# Reading a Minibinder Against a DUF6879 Domain Protein, Mutation by Mutation

The target is a DUF6879 domain-containing protein; the "DUF" label marks a domain of unknown function. The sequence used here may be one domain of it.

Target sequence: MPSSVPSFAELLGQTEQSAVHLELRDFYAPTERFEAWRRGERIDWEDRESWWHPYDQLIADTVARGVAIRRTRVVSEPVSEYIRWEHYVTHANVTAGEQVRWLPRRLTTNIPLPGNDFWLFDTTLLRVHHFSGDGVVVEDEITADAETVKLCFTAFEVVWKRAIPHHLYEI

The site combines three kinds of surface. Strand residues Phe121, Thr124, Leu125, Ile142 and Thr143 offer mostly greasy or neutral ground. A loop with Thr15, Glu16 and Gln17 lies on one side, with Asp122 nearby. Ala144, Asp145, Ala146 and Glu147 form another stretch, part loop and part helix. A partner therefore meets both hydrophobic patches and negative charge.

The binder is a 66-residue helical minibinder, and it starts without a reliable modelled pose on the target.

Starting binder sequence: MLSAEDAVKIFLKYREARKLRRKGKISEETYEKIIKFFQDVADDPEKIKKFLKMSIEEMKKFLKAL

Predicted complex (target, then binder):
């Protein structure tokens, strides 16, 4: 039997207290949504059915169960075009119930940061994203190693405490 | 090194322990001992696999005997 781990949705469904996500890159591989935005297309935010994705519903259901979902994006300033796009679409994350904050990378000089983006579920299970140099997800690593979890959670908390709530972060 | 499968099993075991604590079936002290024990043996795959096979009640008895 092939070694199969639960999907992100399954892990989130098993989460009871918190899920935290640290994003560290200024660029991820372009998607069609990003390219459309670059061409001038815009989301009609008043028409929720036109932009509400299964991901947004998953987040909303999870938050409704009492799980705290926090996201922090560490970004270099002036922000890249990709990060400008992410800032634009973050309204969807917030509407779904995520707490989103931003930290300029120049404010992290004295923060030991892990090398990779990750999700951490209930402060016990990491889903680490391994990207190619071109920003494509190559592999997700699942680990409960206590030292690694502690390092990643500590870094997330320091970043979170220093980071700027989305509604106050202007680019 | 623990496999991804074992890591998920640890995650689910912590979830089980939290549920029992919430229901009053184990104390806060017992919960903390279980968590600390998994953390202390995290670099010993054979011990981890053994304890992943135990129910929370079996773990409680084992830890009390220590």
């Amino acid at each position: 039997m092939p070694s199969s781990v639960p999907s992100f949705a399954e892990l989130l469904g098993q989460t009871e207290q918190s899920a935290v996500h640290l994003e560290l890159r200024d660029f991820y591989a372009p998607t069609e949504r990003f390219e459309a935005w670059r061409r001038g297309e815009r989301i009609d935010w008043e028409d929720r059915e036109s932009w509400w994705h299964p991901y947004d519903q998953l987040i909303a259901d999870t938050v409704a169960r009492g799980v705290a979902i926090r996201r922090t994006r560490v970004v270099s300033e002036p922000v890249s075009e990709y990060i400008r796009w992410e800032h634009y679409v973050t309204h969807a994350n917030v509407t779904a119930g995520e707490q989103v904050r931003w930290l300029p990378r120049r404010l992290t000089t004295n923060i030991p940061l892990p090398g990779n983006d990750f999700w951490l579920f209930d402060t016990t299970l990491l889903r680490v994203h391994h990207f190619s140099g071109d920003g494509v997800v190559v592999e997700d690593e699942i680990t409960a190693d206590a030292e690694t979890v502690k390092l990643c959670f500590t870094a997330f908390e320091v970043v979170w405490k220093r980071a700027i709530p989305h509604h106050l972060y202007e680019i | 090194m623990l496999s991804a499968e074992d890591a998920v099993k640890i995650f689910l075991k912590y979830r089980e322990a939290r549920k029992l604590r919430r229901k009053g079936k184990i104390s806060e002290e017992t919960y903390e001992k279980i968590i600390k024990f998994f953390q202390d043996v995290a670099d010993d795959p054979e011990k981890i696999k053994k304890f992943l096979k135990m129910s929370i009640e079996e773990m409680k008895k084992f830890l009390k005997a220590l």

The structures and the binding outcomes below are all computed predictions, not measurements. Each round changes the best design so far, called the reference.

1. What happens when three helix 1 residues change together, as F11L/R18N/R21A? The combination ranks lower than the starting design, which stays the reference. Neither version has a dependable pose, so contacts cannot explain the result. The set removes an aromatic ring and two positive charges, and nothing here shows which change matters.

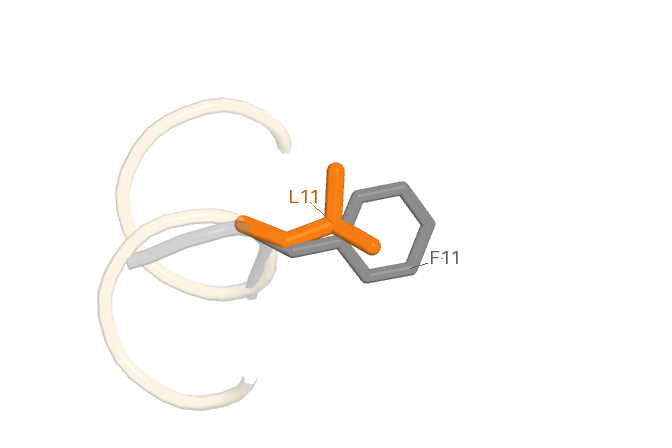
Close-up of F11L, with the old side chain in gray and the new one in orange; no target residue, which would be blue, is close enough to be drawn. Throughout, dashed lines are the polar contacts of just the one model drawn; the discussion ignores those that don't recur across predictions.

2. Can helix 1 take a charge in place of an aromatic ring, through Y14R? This single mutation comes out behind in the prediction, and the reference is unchanged. With no trustworthy pose on either side, the cause stays open. One possible reason is that arginine gives up the flat, partly greasy surface of tyrosine.

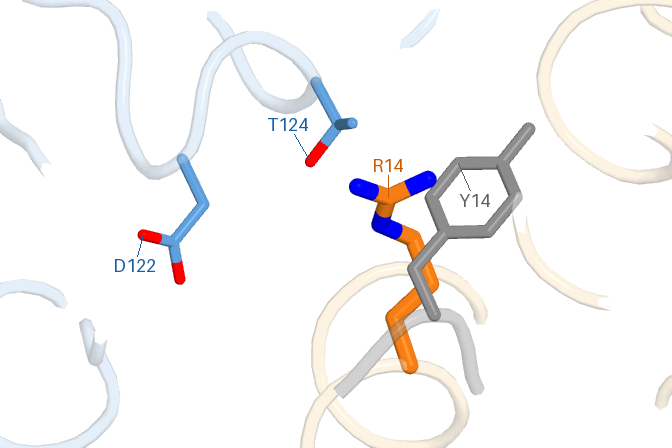
Close-up of Y14R near target residues Asp122 and Thr124.

3. How does F11L behave by itself? It is computed to be unfavorable, so phenylalanine stays at position 11. The pose is still uncertain before and after. Because this is a lone change, the loss belongs to F11L, and the likely reason is that leucine is greasy but smaller and has no aromatic ring.

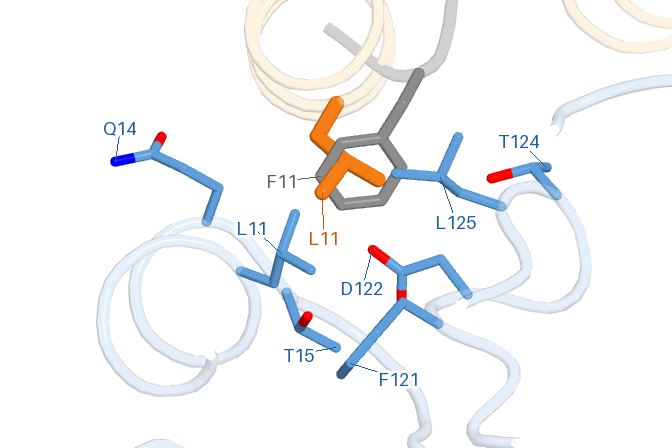
Close-up of F11L, with target residues including Gln14, Phe121, Asp122 and Leu125.

4. Does F11L fare differently alongside two other helix 1 mutations, as F11L/R15K/R21N? The trio scores below the reference and is not carried forward. R15K keeps a positive charge while R21N removes one. No reliable contacts exist to divide the blame, though F11L is already unfavorable alone and may account for part of the loss.

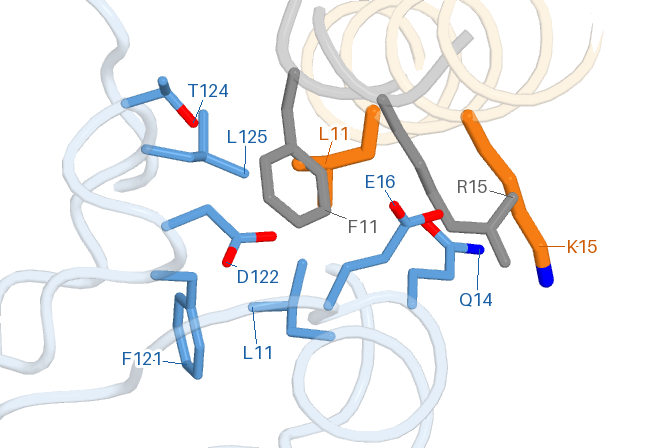
Close-up of F11L and R15K, with target residues including Gln14, Glu16, Phe121 and Leu125.

5. What if position 11 keeps its ring but gains a hydroxyl, within A4S/F11Y/L12Y? There is a predicted loss, and the reference holds. All three mutations add polarity to helix 1, which may suit a greasy surface less well. Without a firm pose, that remains a guess about the set, not a verdict on F11Y.

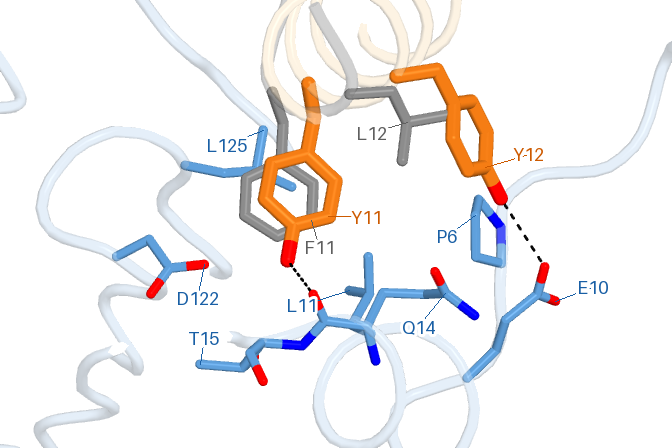
Close-up of F11Y and L12Y, with target residues including Pro6, Gln14, Asp122 and Leu125.

6. Now the changes move to the loop after helix 2 and the start of helix 3: what does A42S/D43R/P45V do? It ranks higher than the starting design and becomes the new reference. A confident pose now appears. The binder's Arg43 lies against the target's Asp145 and forms salt bridges with Asp145 and Glu147, while Ser42 lightly touches Asp145 and Ala146. Val45 has no lasting contact. Replacing a negative charge with a positive one beside two acids plausibly helps, but the three mutations are not separated.

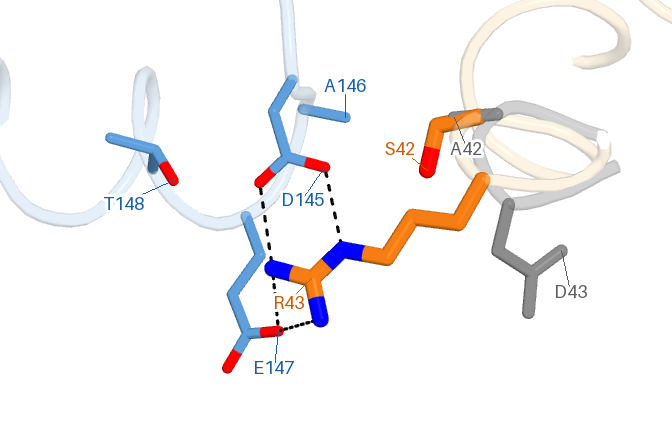
Close-up of D43R and A42S beside target residues Asp145, Ala146, Glu147 and Thr148.

7. With a pose to inspect, what does F11V do? It ranks far lower, and the reference stays. In the reference, the binder's Phe11 sits against the target's Gln14, Phe121, Asp122 and Leu125. With valine, the model no longer gives a dependable pose. Valine is greasy but much smaller, so it probably cannot fill the same space.

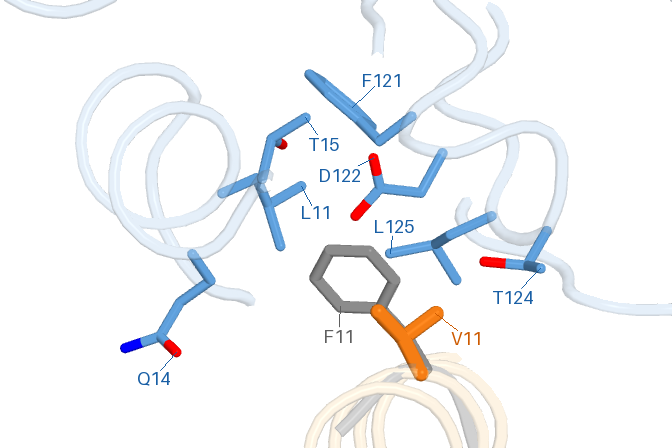
Close-up of F11V, with the variant laid onto the earlier design's pose near target residues including Gln14, Phe121, Asp122 and Leu125.

8. Is a small polar residue enough at position 18, as in R18S? The prediction puts it below the reference, so arginine remains. The binder's Arg18 makes salt bridges with the target's Glu16 and Asp122 and also rests on Gln17. Ser18 keeps only a hydrogen bond to Glu16. The likely cost is the lost positive charge near two acids.

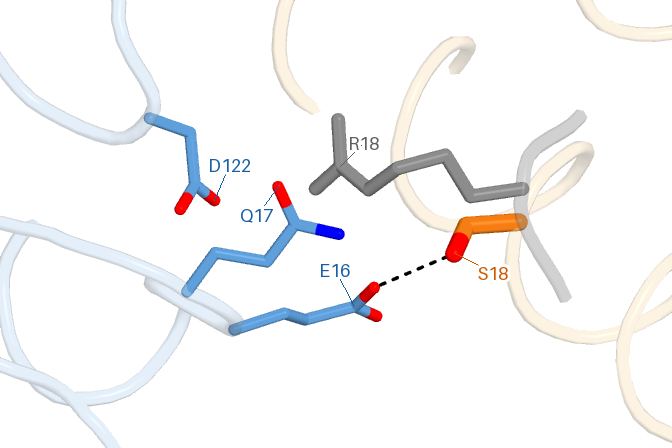
Close-up of R18S near target residues Glu16, Gln17 and Asp122.

9. And if position 18 has no side chain at all, through R18G? This scores far below the reference, which again is kept. The contacts of Arg18 with the target's Glu16, Gln17 and Asp122 have no replacement, and the confident pose disappears. Glycine offers neither charge nor reach, which fits the large predicted loss.

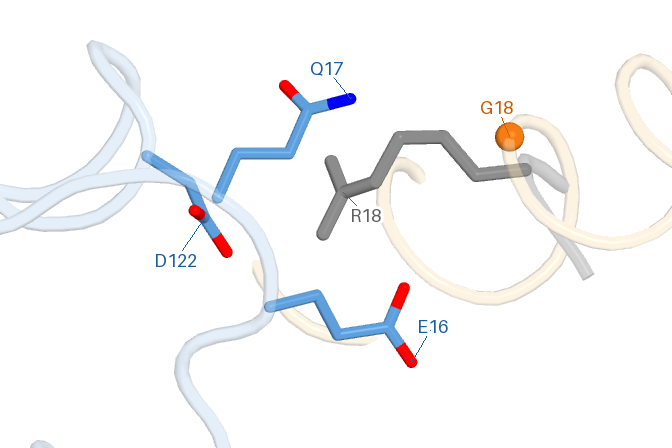
Close-up of R18G near target residues Glu16, Gln17 and Asp122.

10. What do a new charge, a reversed charge and a greasy swap do together, as A4K/R22E/Q39I? The set comes out behind, and none of it is carried forward. Lys4 keeps contact with the target's Ile142, reaches Val5, and adds a salt bridge with Glu139 and a hydrogen bond to the backbone of Asp140. Ile39 still touches Ala146, as Gln39 did. Elsewhere, the binder's Glu5 gains contact with the target's Ser4, and the binder's Lys19 with the target's Glu16. The added contacts therefore do not explain the loss. R22E does place a negative charge near the target's Glu16, a possible but unisolated drawback.

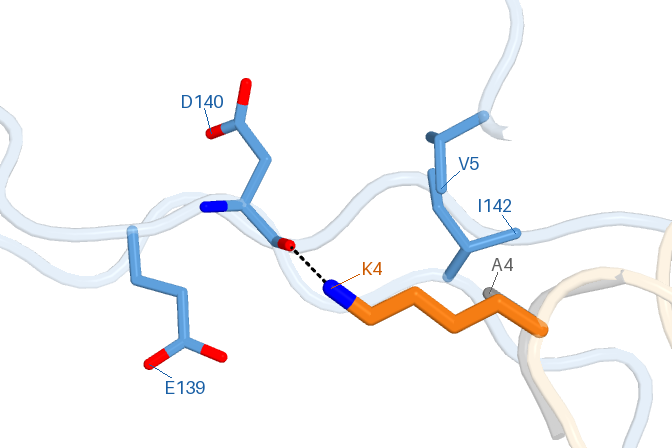
Close-up of A4K near target residues Val5, Glu139, Asp140 and Ile142.

11. Does the type of positive charge matter at position 19, in K19R? This mutation ranks higher and joins the reference. Lys19 has no steady partner in the reference, whereas Arg19 lies against the target's Glu16 and forms a salt bridge with it. The binder's Arg15 loses its own salt bridge with Glu16, so the gain is partly an exchange. Arginine's larger charged group may engage this acid more readily.

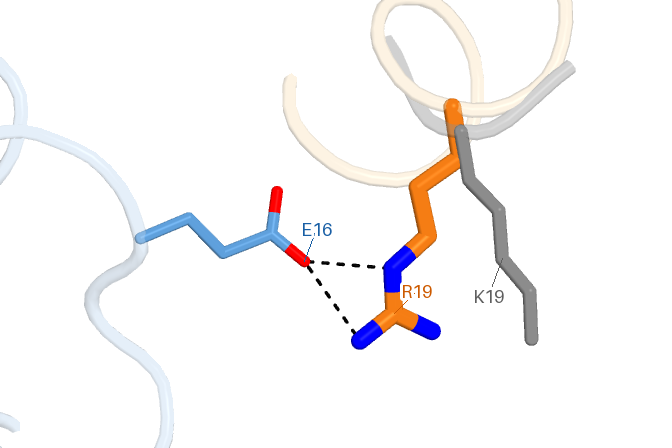
Close-up of K19R beside target residue Glu16.

12. Is there room for a larger greasy residue at position 7, as A7L? The change is computed to be strongly unfavorable, and alanine stays. The binder's Ala7 lies close against the target's Ile142, Thr143 and Ala144. With leucine, the reliable pose is lost. The likely problem is size, since the mutation adds bulk to an already close contact.

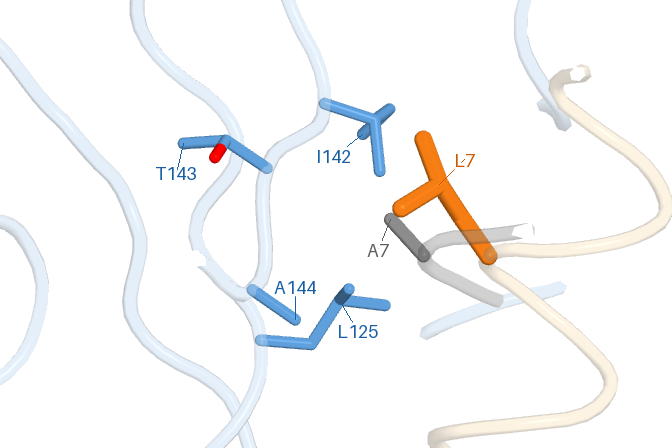
Close-up of A7L near target residues Leu125, Ile142, Thr143 and Ala144.

13. What do polar swaps on helix 2 do when paired with a lost charge on helix 3, in F38Q/V41N/K50A? The result is level with the reference, which does not change. Gln38 gains a hydrogen bond to the backbone of the target's Ala144, while positions 41 and 50 have no steady contact before or after. One new hydrogen bond evidently brings no clear net benefit within this set.

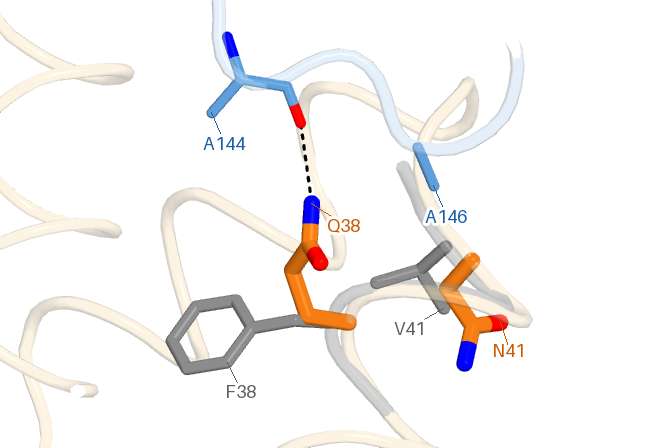
Close-up of F38Q and V41N near target residues Ala144 and Ala146.

14. What does V41N do without those companions? It comes out ahead in the prediction and is carried forward. Neither Val41 nor Asn41 holds the target directly, but the neighboring Ser42 gains a hydrogen bond to the backbone of the target's Ala146. The effect may therefore be indirect, although the contacts do not show how position 41 causes it.

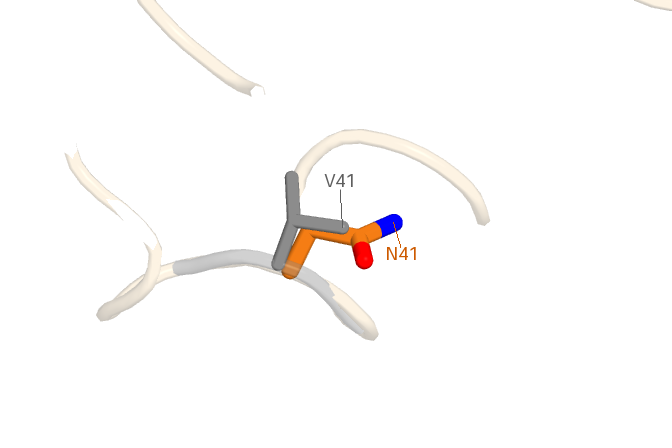
Close-up of V41N, with no target residue close enough to be drawn.

15. Can three light trims be tolerated, as I10V/R22N/Y31F? The prediction shows no clear change, so the reference remains. Val10 still rests on the target's Ala144, as Ile10 does. Asn22 gives up a faint touch to Glu16, and position 31 stays away from the target. Valine's similar greasy character may explain why the contact at position 10 survives.

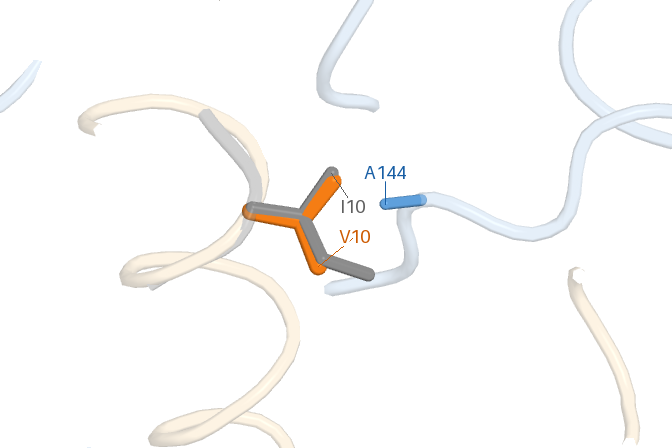
Close-up of I10V near target residue Ala144.

16. What about an aromatic ring at position 7, within M1I/A7F/R18K? This set ranks far lower, and the reference is kept. In the reference, Ala7 lies against the target's Ile142, Thr143 and Ala144, and Arg18 engages Glu16, Gln17 and Asp122. No dependable pose remains afterward. Phe7 adds bulk where leucine also fails in the prediction, making size a reasonable suspect, but R18K could contribute too.

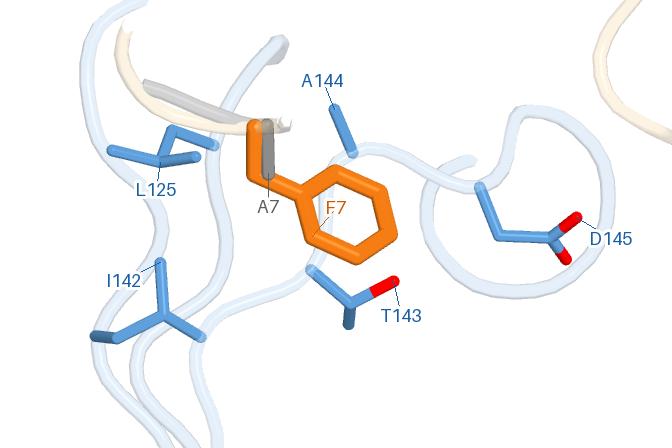
Close-up of A7F, with the variant laid onto the earlier design's pose near target residues including Leu125, Ile142, Thr143 and Ala144.

17. Do changes mostly outside the interface matter, as in E16D/R22N/L63G? The trio is computed to be favorable and becomes the reference. Binder positions 16 and 63 have no steady target contact in either version, and Asn22 loses only Arg22's slight touch to the target's Glu16. The binder's Arg15 even drops a hydrogen bond to the backbone of the target's Gln14. The contacts leave this predicted gain unexplained, and no single mutation can claim it.

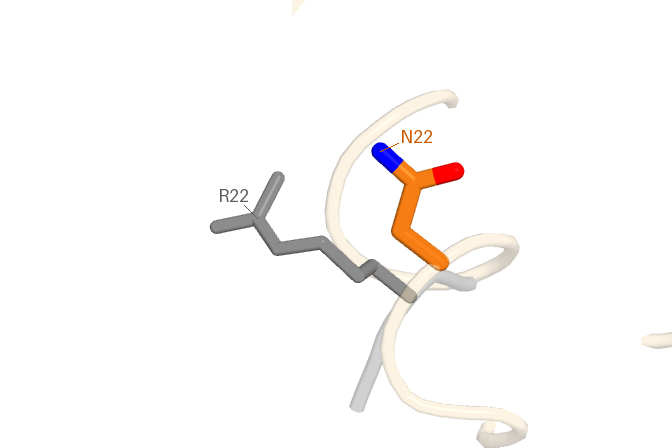
Close-up of R22N, with no target residue close enough to be drawn.

18. Does switching one positive residue for another on helix 3 matter, through K49R? It scores about the same as the reference and is not adopted. Neither Lys49 nor Arg49 has a steady contact with the target. Keeping the charge at a position away from the interface fits a neutral result.

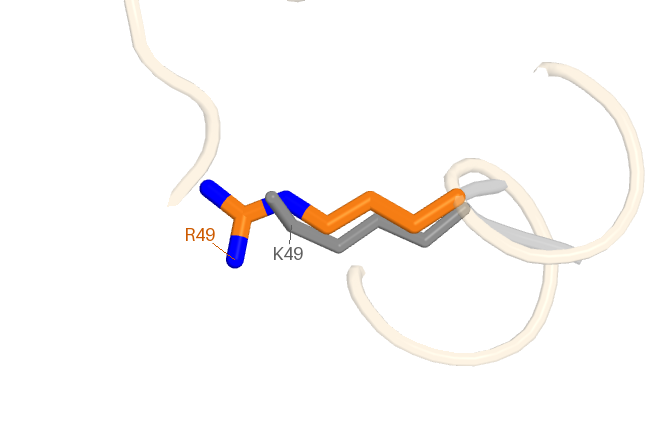
Close-up of K49R, with no target residue close enough to be drawn.

19. Can greasy bulk be redistributed, with I10W/F11S/F38L? The set finishes roughly even with the reference, which stays in place. Trp10 touches the target's Ala144 only lightly, Ser11 meets Thr124 and Leu125 but loses Gln14, Phe121 and Asp122, and Leu38 lets go of Ala144. New hydrogen bonds appear from Arg15 to the backbone of Gln14, from Arg18 to Gln17, and from Ser42 to Asp145. These may offset the lost packing, so this round does not show that F11S is harmless alone.

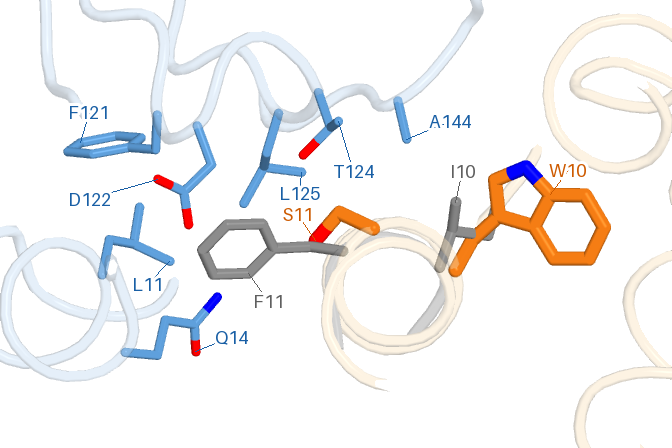
Close-up of F11S and I10W, with target residues including Gln14, Phe121, Leu125 and Ala144.

The best design overall is the reference set in round 17. It ranks far above the start in the prediction, has a confident modelled interface, and carries E16D/K19R/R22N/V41N/A42S/D43R/P45V/L63G.

Final binder sequence: MLSAEDAVKIFLKYRDARRLRNKGKISEETYEKIIKFFQDNSRDVEKIKKFLKMSIEEMKKFGKAL

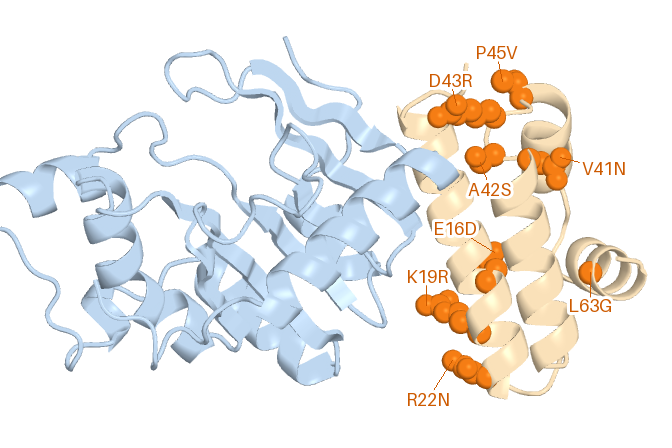
The whole final complex, with the target in pale blue, the binder in pale orange, and side chains that differ from the start as orange spheres.

What does this target want from a binder? The predictions favor a helix 1 with a greasy face and a positive edge. Phe11 is its clearest large hydrophobic contact, against the target's Gln14, Phe121, Asp122 and Leu125. Leucine and valine are each unfavorable there alone; tyrosine and serine were tried only in company, and the serine set broke even. Position 7 favors small alanine: leucine is strongly unfavorable, and phenylalanine fails within a set. Ile10 rests on Ala144, and valine appears tolerable there, though it too was tried only within a set.

Near the target's Glu16 and Asp122, the predictions favor arginine at 18 and 19. Serine or glycine at 18 gives up that charge at a predicted cost, while lysine there remains unresolved. At the other end, Arg43 suits Asp145 and Glu147, and Ser42 bonds to the backbone of Ala146, though their arrival together with P45V leaves individual credit open.

The patterns to avoid are extra bulk at position 7, lost bulk at position 11 without compensation, and lost positive charge at position 18. More contacts are not automatically better, as A4K/R22E/Q39I shows, and some predicted gains, such as V41N, come from residues that never hold the target directly.